Biochemist: This site on a glutaredoxin from Actinomycetota mixes greasy helical side chains with acidic ones, next to loops with exposed backbone. How does a nanobody cover the hydrocarbon without stranding polar groups away from water?

The target is: MTPGTTPQRPARITVVTAPGCHFCEQAHQTLSHLAADGAAIEIELVEAISPAGLALLAEHRPPMNPLVLVDGDYFSAGRLPIRKLQVLLDRRARTLTGVNSRG

The starting nanobody is: ELQLVESGGGLVQAGGSLTVSCAASGFMFLFSILGWSRQAPGKERELVAAISITTTTNYADTVKGRFTISRDNAKNTLYLQMNSLKPEDTAMYYCAKIVIRGGRMTPYWGQGTQVTVSG

The predicted pose of the binder on its target:
Amino acid sequence: MTPGTTPQRPARITVVTAPGCHFCEQAHQTLSHLAADGAAIEIELVEAISPAGLALLAEHRPPMNPLVLVDGDYFSAGRLPIRKLQVLLDRRARTLTGVNSRG
Amino acid sequence: ELQLVESGGGLVQAGGSLTVSCAASGFMFLFSILGWSRQAPGKERELVAAISITTTTNYADTVKGRFTISRDNAKNTLYLQMNSLKPEDTAMYYCAKIVIRGGRMTPYWGQGTQVTVSG
């Protein structure tokens, strides 16, 4: 079955934040700038002390703030990893890197 | 504010070489897909080279093996090295920021730099 040209959905990036958290602010700024630049991401901020935030922290048990999830899956904790983020964005823009690299 | 400023164009003899450059600002260059397009008189603009966020390159068949795209993320600068130039390569060369969203590619262009290949 050959799917048509269905648009790829934006990645949901969840950032679990706390007040006064420098890395949380940096992560949000970087991700917001990327979204404004046209990256296919949507940003969801979740406060660490909220019921949802506490549940995510209990599940993923990150070693430091912020916890960052991509489509619900663990992505990073602490400083946003630049190289890992580059790979994520590159994968979502597959058209120029040989889309359908099925071999 | 997005700015793309091309430079390095000029007149060159067939068989010669030339490098064009693009200075970029106003967006996160490190996380951007970039490319070079060209437009010859009376022809449609065509993408000749592209470079991904992780530096994977792609070339139009007409320039493959002769042109090399590269990026310097520290200087926010994109390059196109053009070797073995032919009169058919004569065109206005445009730097592009390429946004891919939902499988669609949307380019944002600079003002262009003229490359003229004689002989």
């Amino acid at each position: 079955m050959t799917p048509g040209t269905t648009p790829q959905r934006p990645a949901r990036i969840t950032v679990v934040t706390a007040p006064g958290c420098h890395f949380c602010e940096q992560a949000h700024q970087t991700l917001s700038h990327l979204a404004a630049d046209g990256a296919a991401i949507e940003i969801e901020l979740v406060e660490a002390i909220s019921p949802a935030g506490l549940a995510l922290l209990a599940e993923h048990r990150p070693p430091m703030n912020p916890l960052v999830l991509v489509d619900g899956d663990y992505f990073s904790a602490g400083r946003l990893p630049i190289r890992k983020l580059q790979v994520l964005l590159d994968r979502r823009a597959r058209t120029l890197t040989g889309v359908n690299s099925r071999g | 504010e997005l700015q793309l400023v091309e430079s390095g164009g000029g007149l060159v003899q067939a068989g010669g070489s030339l490098t064009v450059s693009c200075a970029a600002s106003g967006f996160m260059f490190l996380f951007s897909i970039l490319g070079w397009s060209r437009q010859a008189p009376g022809k449609e603009r065509e993408l000749v080279a592209a470079i991904s966020i992780t530096t994977t390159t792609n070339y139009a068949d007409t320039v493959k093996g002769r042109f090399t795209i590269s990026r310097d993320n520290a200087k926010n600068t994109l390059y196109l090295q053009m070797n073995s130039l032919k009169p058919e390569d004569t065109a206005m060369y445009y730097c592009a920021k390429i946004v891919i969203r939902g499988g669609r590619m949307t380019p944002y262009w600079g003002q262009g730099t003229q490359v003229t290949v004689s002989g």

Structural biologist: We can compare variants with the parent, the best design so far. Every structure and binding change here is a computed prediction, unchecked by experiment. Numbering runs sequentially along each chain, with no antibody scheme, and all substitutions are in the binder.

Biochemist: What does M to L at position 28, in CDR1, do?

Structural biologist: It is predicted to destabilize the complex severely. M28 lies against target H33 and L34, with a backbone hydrogen bond to D37. The leucine variant has no reliable pose; perhaps a branched chain fits poorly where flexible methionine can adapt.

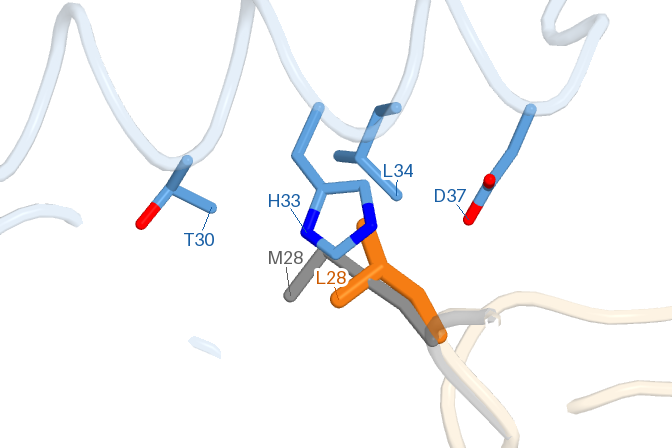
M to L at position 28, overlaid on the parent's pose near target T30, H33, L34 and D37, with the old side chain gray, the new orange and the target blue. These views use one predicted model apiece and draw its polar contacts as dashes; only those that persist from model to model count as bonds in the text.

Biochemist: And M to I at position 28 with F to L at position 31?

Structural biologist: Predicted binding is greatly reduced. In the parent, CDR1's F31 nestles among target L34, I82, L85, Q86 and L89, a mostly hydrophobic helical patch. This variant cannot be placed confidently, and either substitution could be responsible.

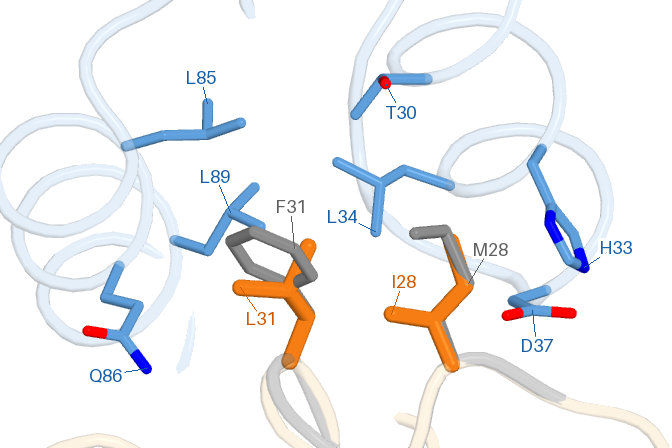
M to I at position 28 and F to L at position 31, overlaid on the parent's pose near target H33, L34, L85 and L89.

Biochemist: In CDR2, what about T to I at position 54?

Structural biologist: That is predicted to strengthen binding, and it becomes the parent. Threonine touches target Q86, V87 and D90 and hydrogen-bonds to D90. Isoleucine gives up the bond but keeps those neighbors, so extra hydrocarbon against V87 plausibly outweighs the loss.

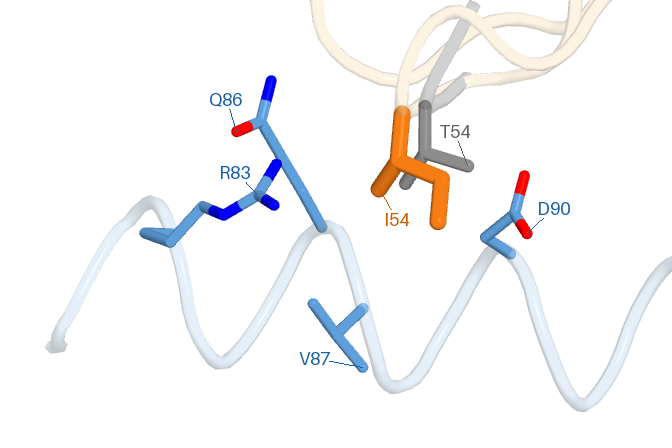
T to I at position 54, beside target R83, Q86, V87 and D90.

Biochemist: How about L to Y at position 30 with F to M at position 31?

Structural biologist: The pair is far less likely to bind, by the model. Binder L30 rests on target Q86 and bonds to it through the backbone. With it and F31 both replaced, no dependable pose emerges, and their effects cannot be separated.

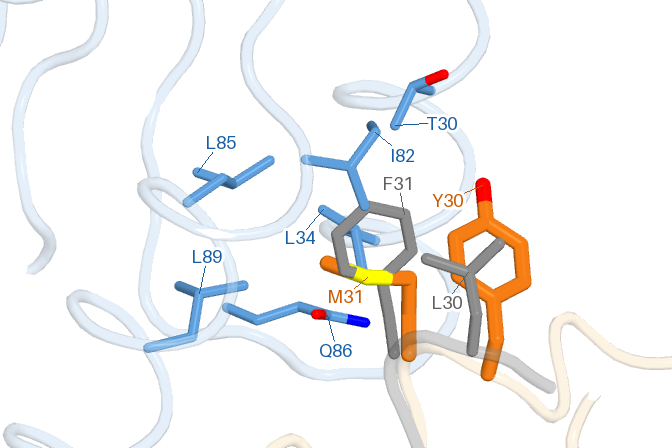
L to Y at position 30 and F to M at position 31, near target L34, I82, Q86 and L89.

Biochemist: What about F to W at position 31 with I to S at position 33?

Structural biologist: They are predicted to weaken binding sharply, leaving the pose uncertain. Tryptophan may be too bulky for F31's patch. Binder I33 only grazes target A93, but serine there could also unsettle CDR1.

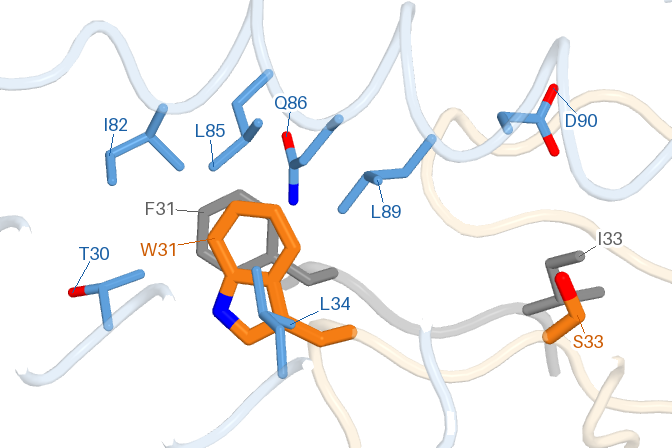
F to W at position 31 and I to S at position 33, near target L34, L85, L89 and D90.

Biochemist: And F to M at position 31 alone?

Structural biologist: Predicted binding falls steeply, with no trustworthy pose. This round isolates position 31. Methionine is hydrophobic too, so I infer that the target's leucine-rich patch needs the ring's broad, rigid shape.

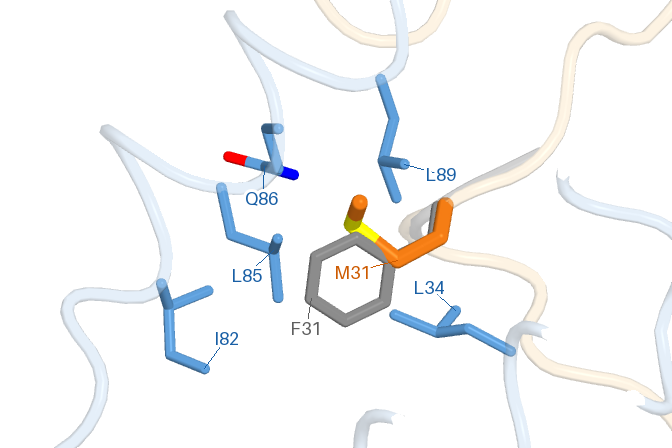
F to M at position 31, overlaid on the parent's pose among target L34, I82, L85, Q86 and L89.

Biochemist: What of F to Y at position 31 with N to D at position 58?

Structural biologist: That is predicted to destabilize the complex greatly, and no clear pose remains. N58, in CDR2, only brushes target R102, so I suspect the cost of burying tyrosine's hydroxyl among hydrophobic residues, though the pair cannot establish that.

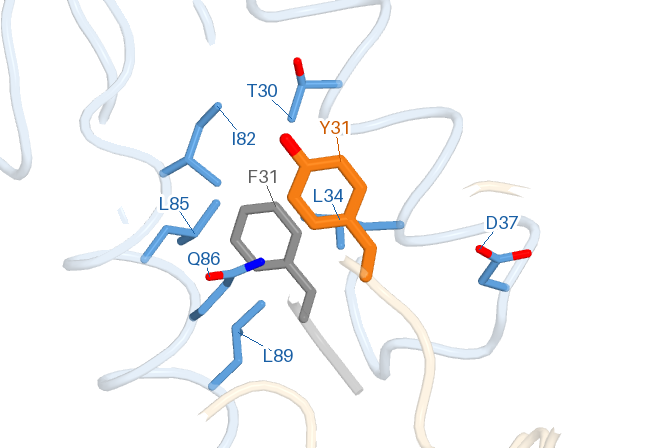
F to Y at position 31, near target L34, D37, I82, L85 and L89.

Biochemist: How does L to F at position 30 fare with T to I at position 56?

Structural biologist: Predicted binding is reduced. F30 keeps the backbone bond to target Q86 but leans on I82 instead. In CDR2, T56 touches and hydrogen-bonds to target R94, whereas I56 scarcely reaches target D90. The pose shifts, giving binder I54 a backbone bond to D90. Losing R94 may matter, but neither substitution is isolated.

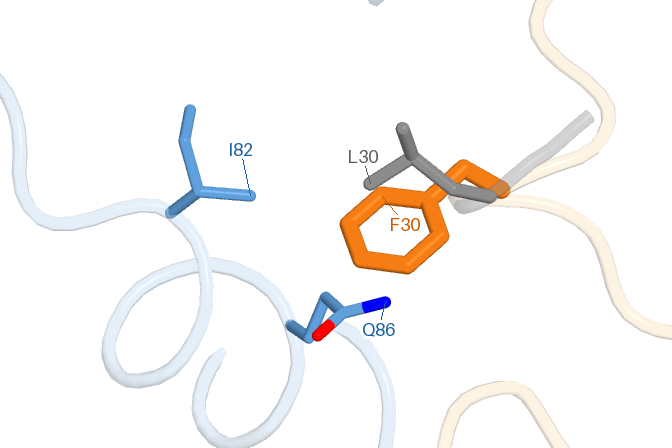
L to F at position 30, beside target I82 and Q86.

Biochemist: In CDR3, what about M to R at position 105?

Structural biologist: It is predicted to stabilize the complex, and joins I54 in the parent. Methionine has no consistent partner, while arginine hydrogen-bonds to the backbone of target L96 and G98. The pose also shifts, bringing binder L47 and N58 against target V99. The gain may come from engaging this loop more broadly.

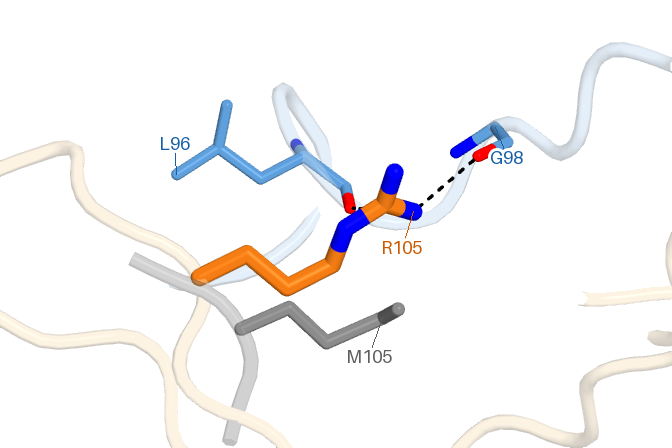
M to R at position 105, beside target L96 and G98.

Biochemist: And I to E at position 54?

Structural biologist: Predicted binding is much reduced. Glutamate still meets target V87 and D90, even adding a backbone bond to D90, but loses isoleucine's contact with Q86. A negative charge beside that aspartate is probably costly.

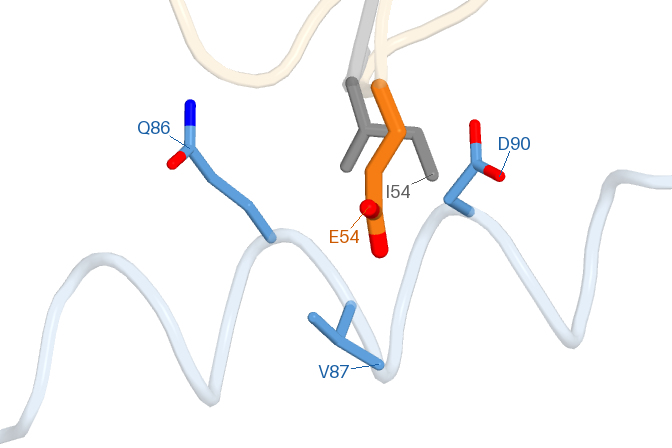
I to E at position 54, beside target Q86, V87 and D90.

Biochemist: What does R to E at position 105 do?

Structural biologist: Predicted binding is essentially unchanged, so the parent keeps arginine. Glutamate loses the bonds to target L96 and G98 and merely skims T95, L96, T97 and S101. The contacts don't explain this tolerance, which suggests that neither those bonds nor the positive charge is essential.

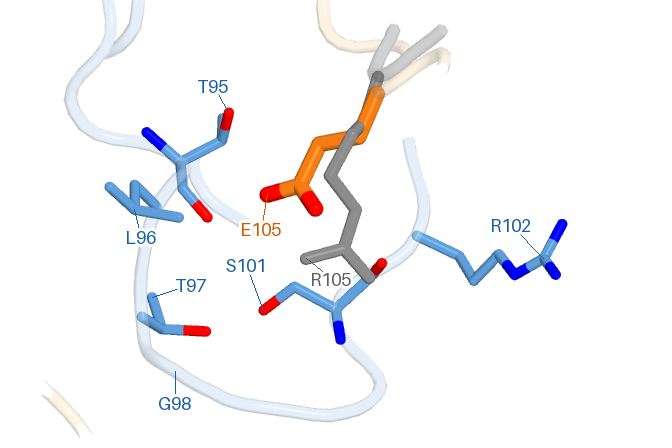
R to E at position 105, near target T95, L96, T97, G98 and S101.

Biochemist: How about N to D at position 58 with I to V at position 100?

Structural biologist: Predicted binding is improved, and both carry forward. Where N58 rests on target V99, D58 bonds to that residue's backbone and lies against G98. In CDR3, V100 keeps target A93 but loses L96, and binder R101 loses a bond to the backbone of target G38. The new loop bond may outweigh these losses, but the credit belongs to the pair.

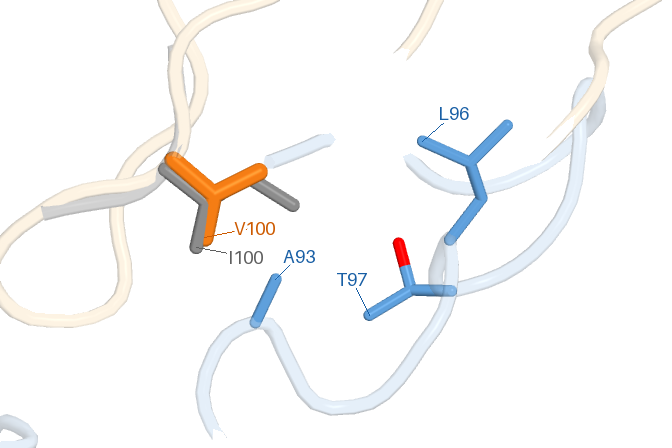
I to V at position 100, near target A93, L96 and T97.

Biochemist: And F to L at position 31 with D to N at position 58?

Structural biologist: By the model, that variant is much less likely to bind, and it has no settled pose. It removes both the ring from the helical patch and the aspartate that bonds to target V99. Earlier rounds make the ring my suspect, though both could contribute.

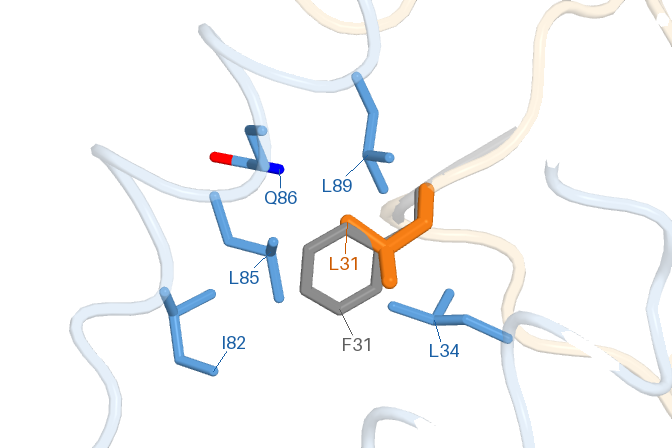
F to L at position 31, overlaid on the parent's pose among target L34, I82, L85, Q86 and L89.

Biochemist: What about D to Q at position 58?

Structural biologist: It is predicted to weaken binding. Glutamine bonds to the backbone of target L96 instead of V99, and touches both residues in place of G98. Those contacts look reasonable, so I can only infer that aspartate's shorter reach or its charge suits this loop better.

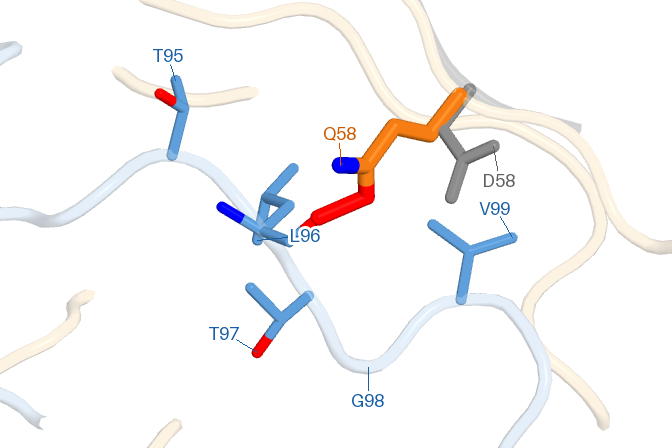
D to Q at position 58, near target L96, T97, G98 and V99.

Biochemist: And I to Y at position 33?

Structural biologist: Predicted binding is reduced. Isoleucine hardly meets target A93, while tyrosine settles against T97. However, binder F31 loses contact with target L89, so the larger residue may gain a peripheral contact at the expense of central packing.

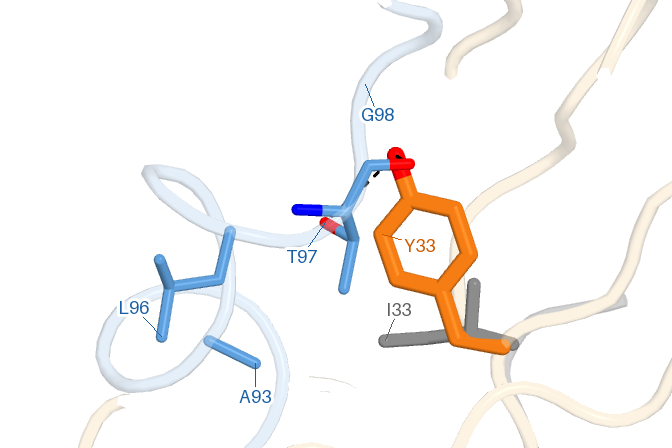
I to Y at position 33, near target A93, L96, T97 and G98.

Biochemist: What does V to K at position 100 do?

Structural biologist: It is predicted to destabilize the complex severely. Lysine trades valine's packing on target A93 for glancing contacts with G38 and T95. Binder M28 gains contact with target D37, but binder D58 and R105 lose their bonds to target V99 and G98, and binder R101 leaves target A40. A long, charged chain at this nonpolar spot seems to disturb its neighbors.

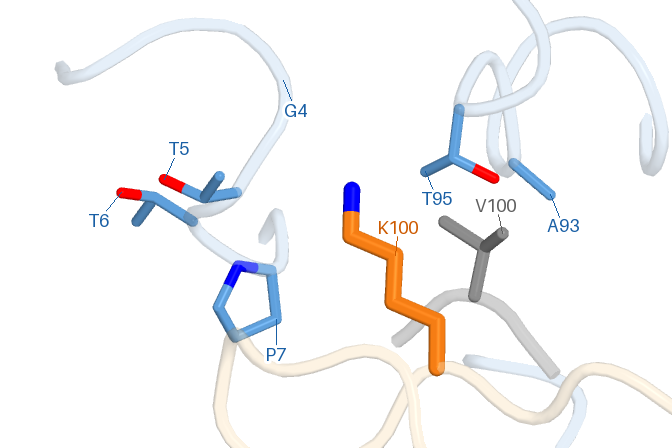
V to K at position 100, near target T5, T6, P7, A93 and T95.

Biochemist: Which design ranks highest overall?

Structural biologist: The one with T to I at position 54, N to D at position 58, I to V at position 100 and M to R at position 105. Its predicted binding is greatly improved over the start, and its interface is modelled with confidence.

Its sequence is: ELQLVESGGGLVQAGGSLTVSCAASGFMFLFSILGWSRQAPGKERELVAAISIITTTDYADTVKGRFTISRDNAKNTLYLQMNSLKPEDTAMYYCAKIVVRGGRRTPYWGQGTQVTVSG

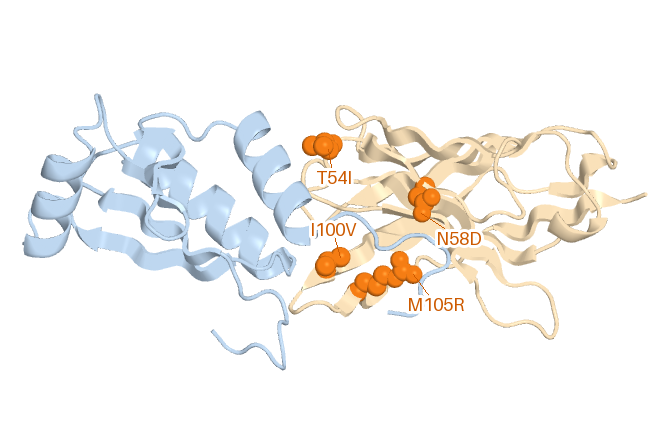
The whole final complex, with the target pale blue, the binder pale orange and side chains that differ from the start as orange spheres.

Biochemist: So what does this target want from a binder?

Structural biologist: The predictions favor well-fitted hydrophobic side chains on the helices: flexible M28 against target H33 and L34, aromatic F31 in the leucine-rich patch, I53 and I54 around target Q86 and D90, and a compact nonpolar residue at position 100 against target A93.

Around these, they favor polar partners. Binder S52 bonds to target D90, while binder D58, K97 and R101 bond to target backbone. Position 105 accepts arginine or glutamate about equally. They disfavor leucine at binder position 28, replacing F31, a bulky ring at 33, glutamine at 58, and charge where hydrocarbon fits, as with glutamate at 54 or lysine at 100.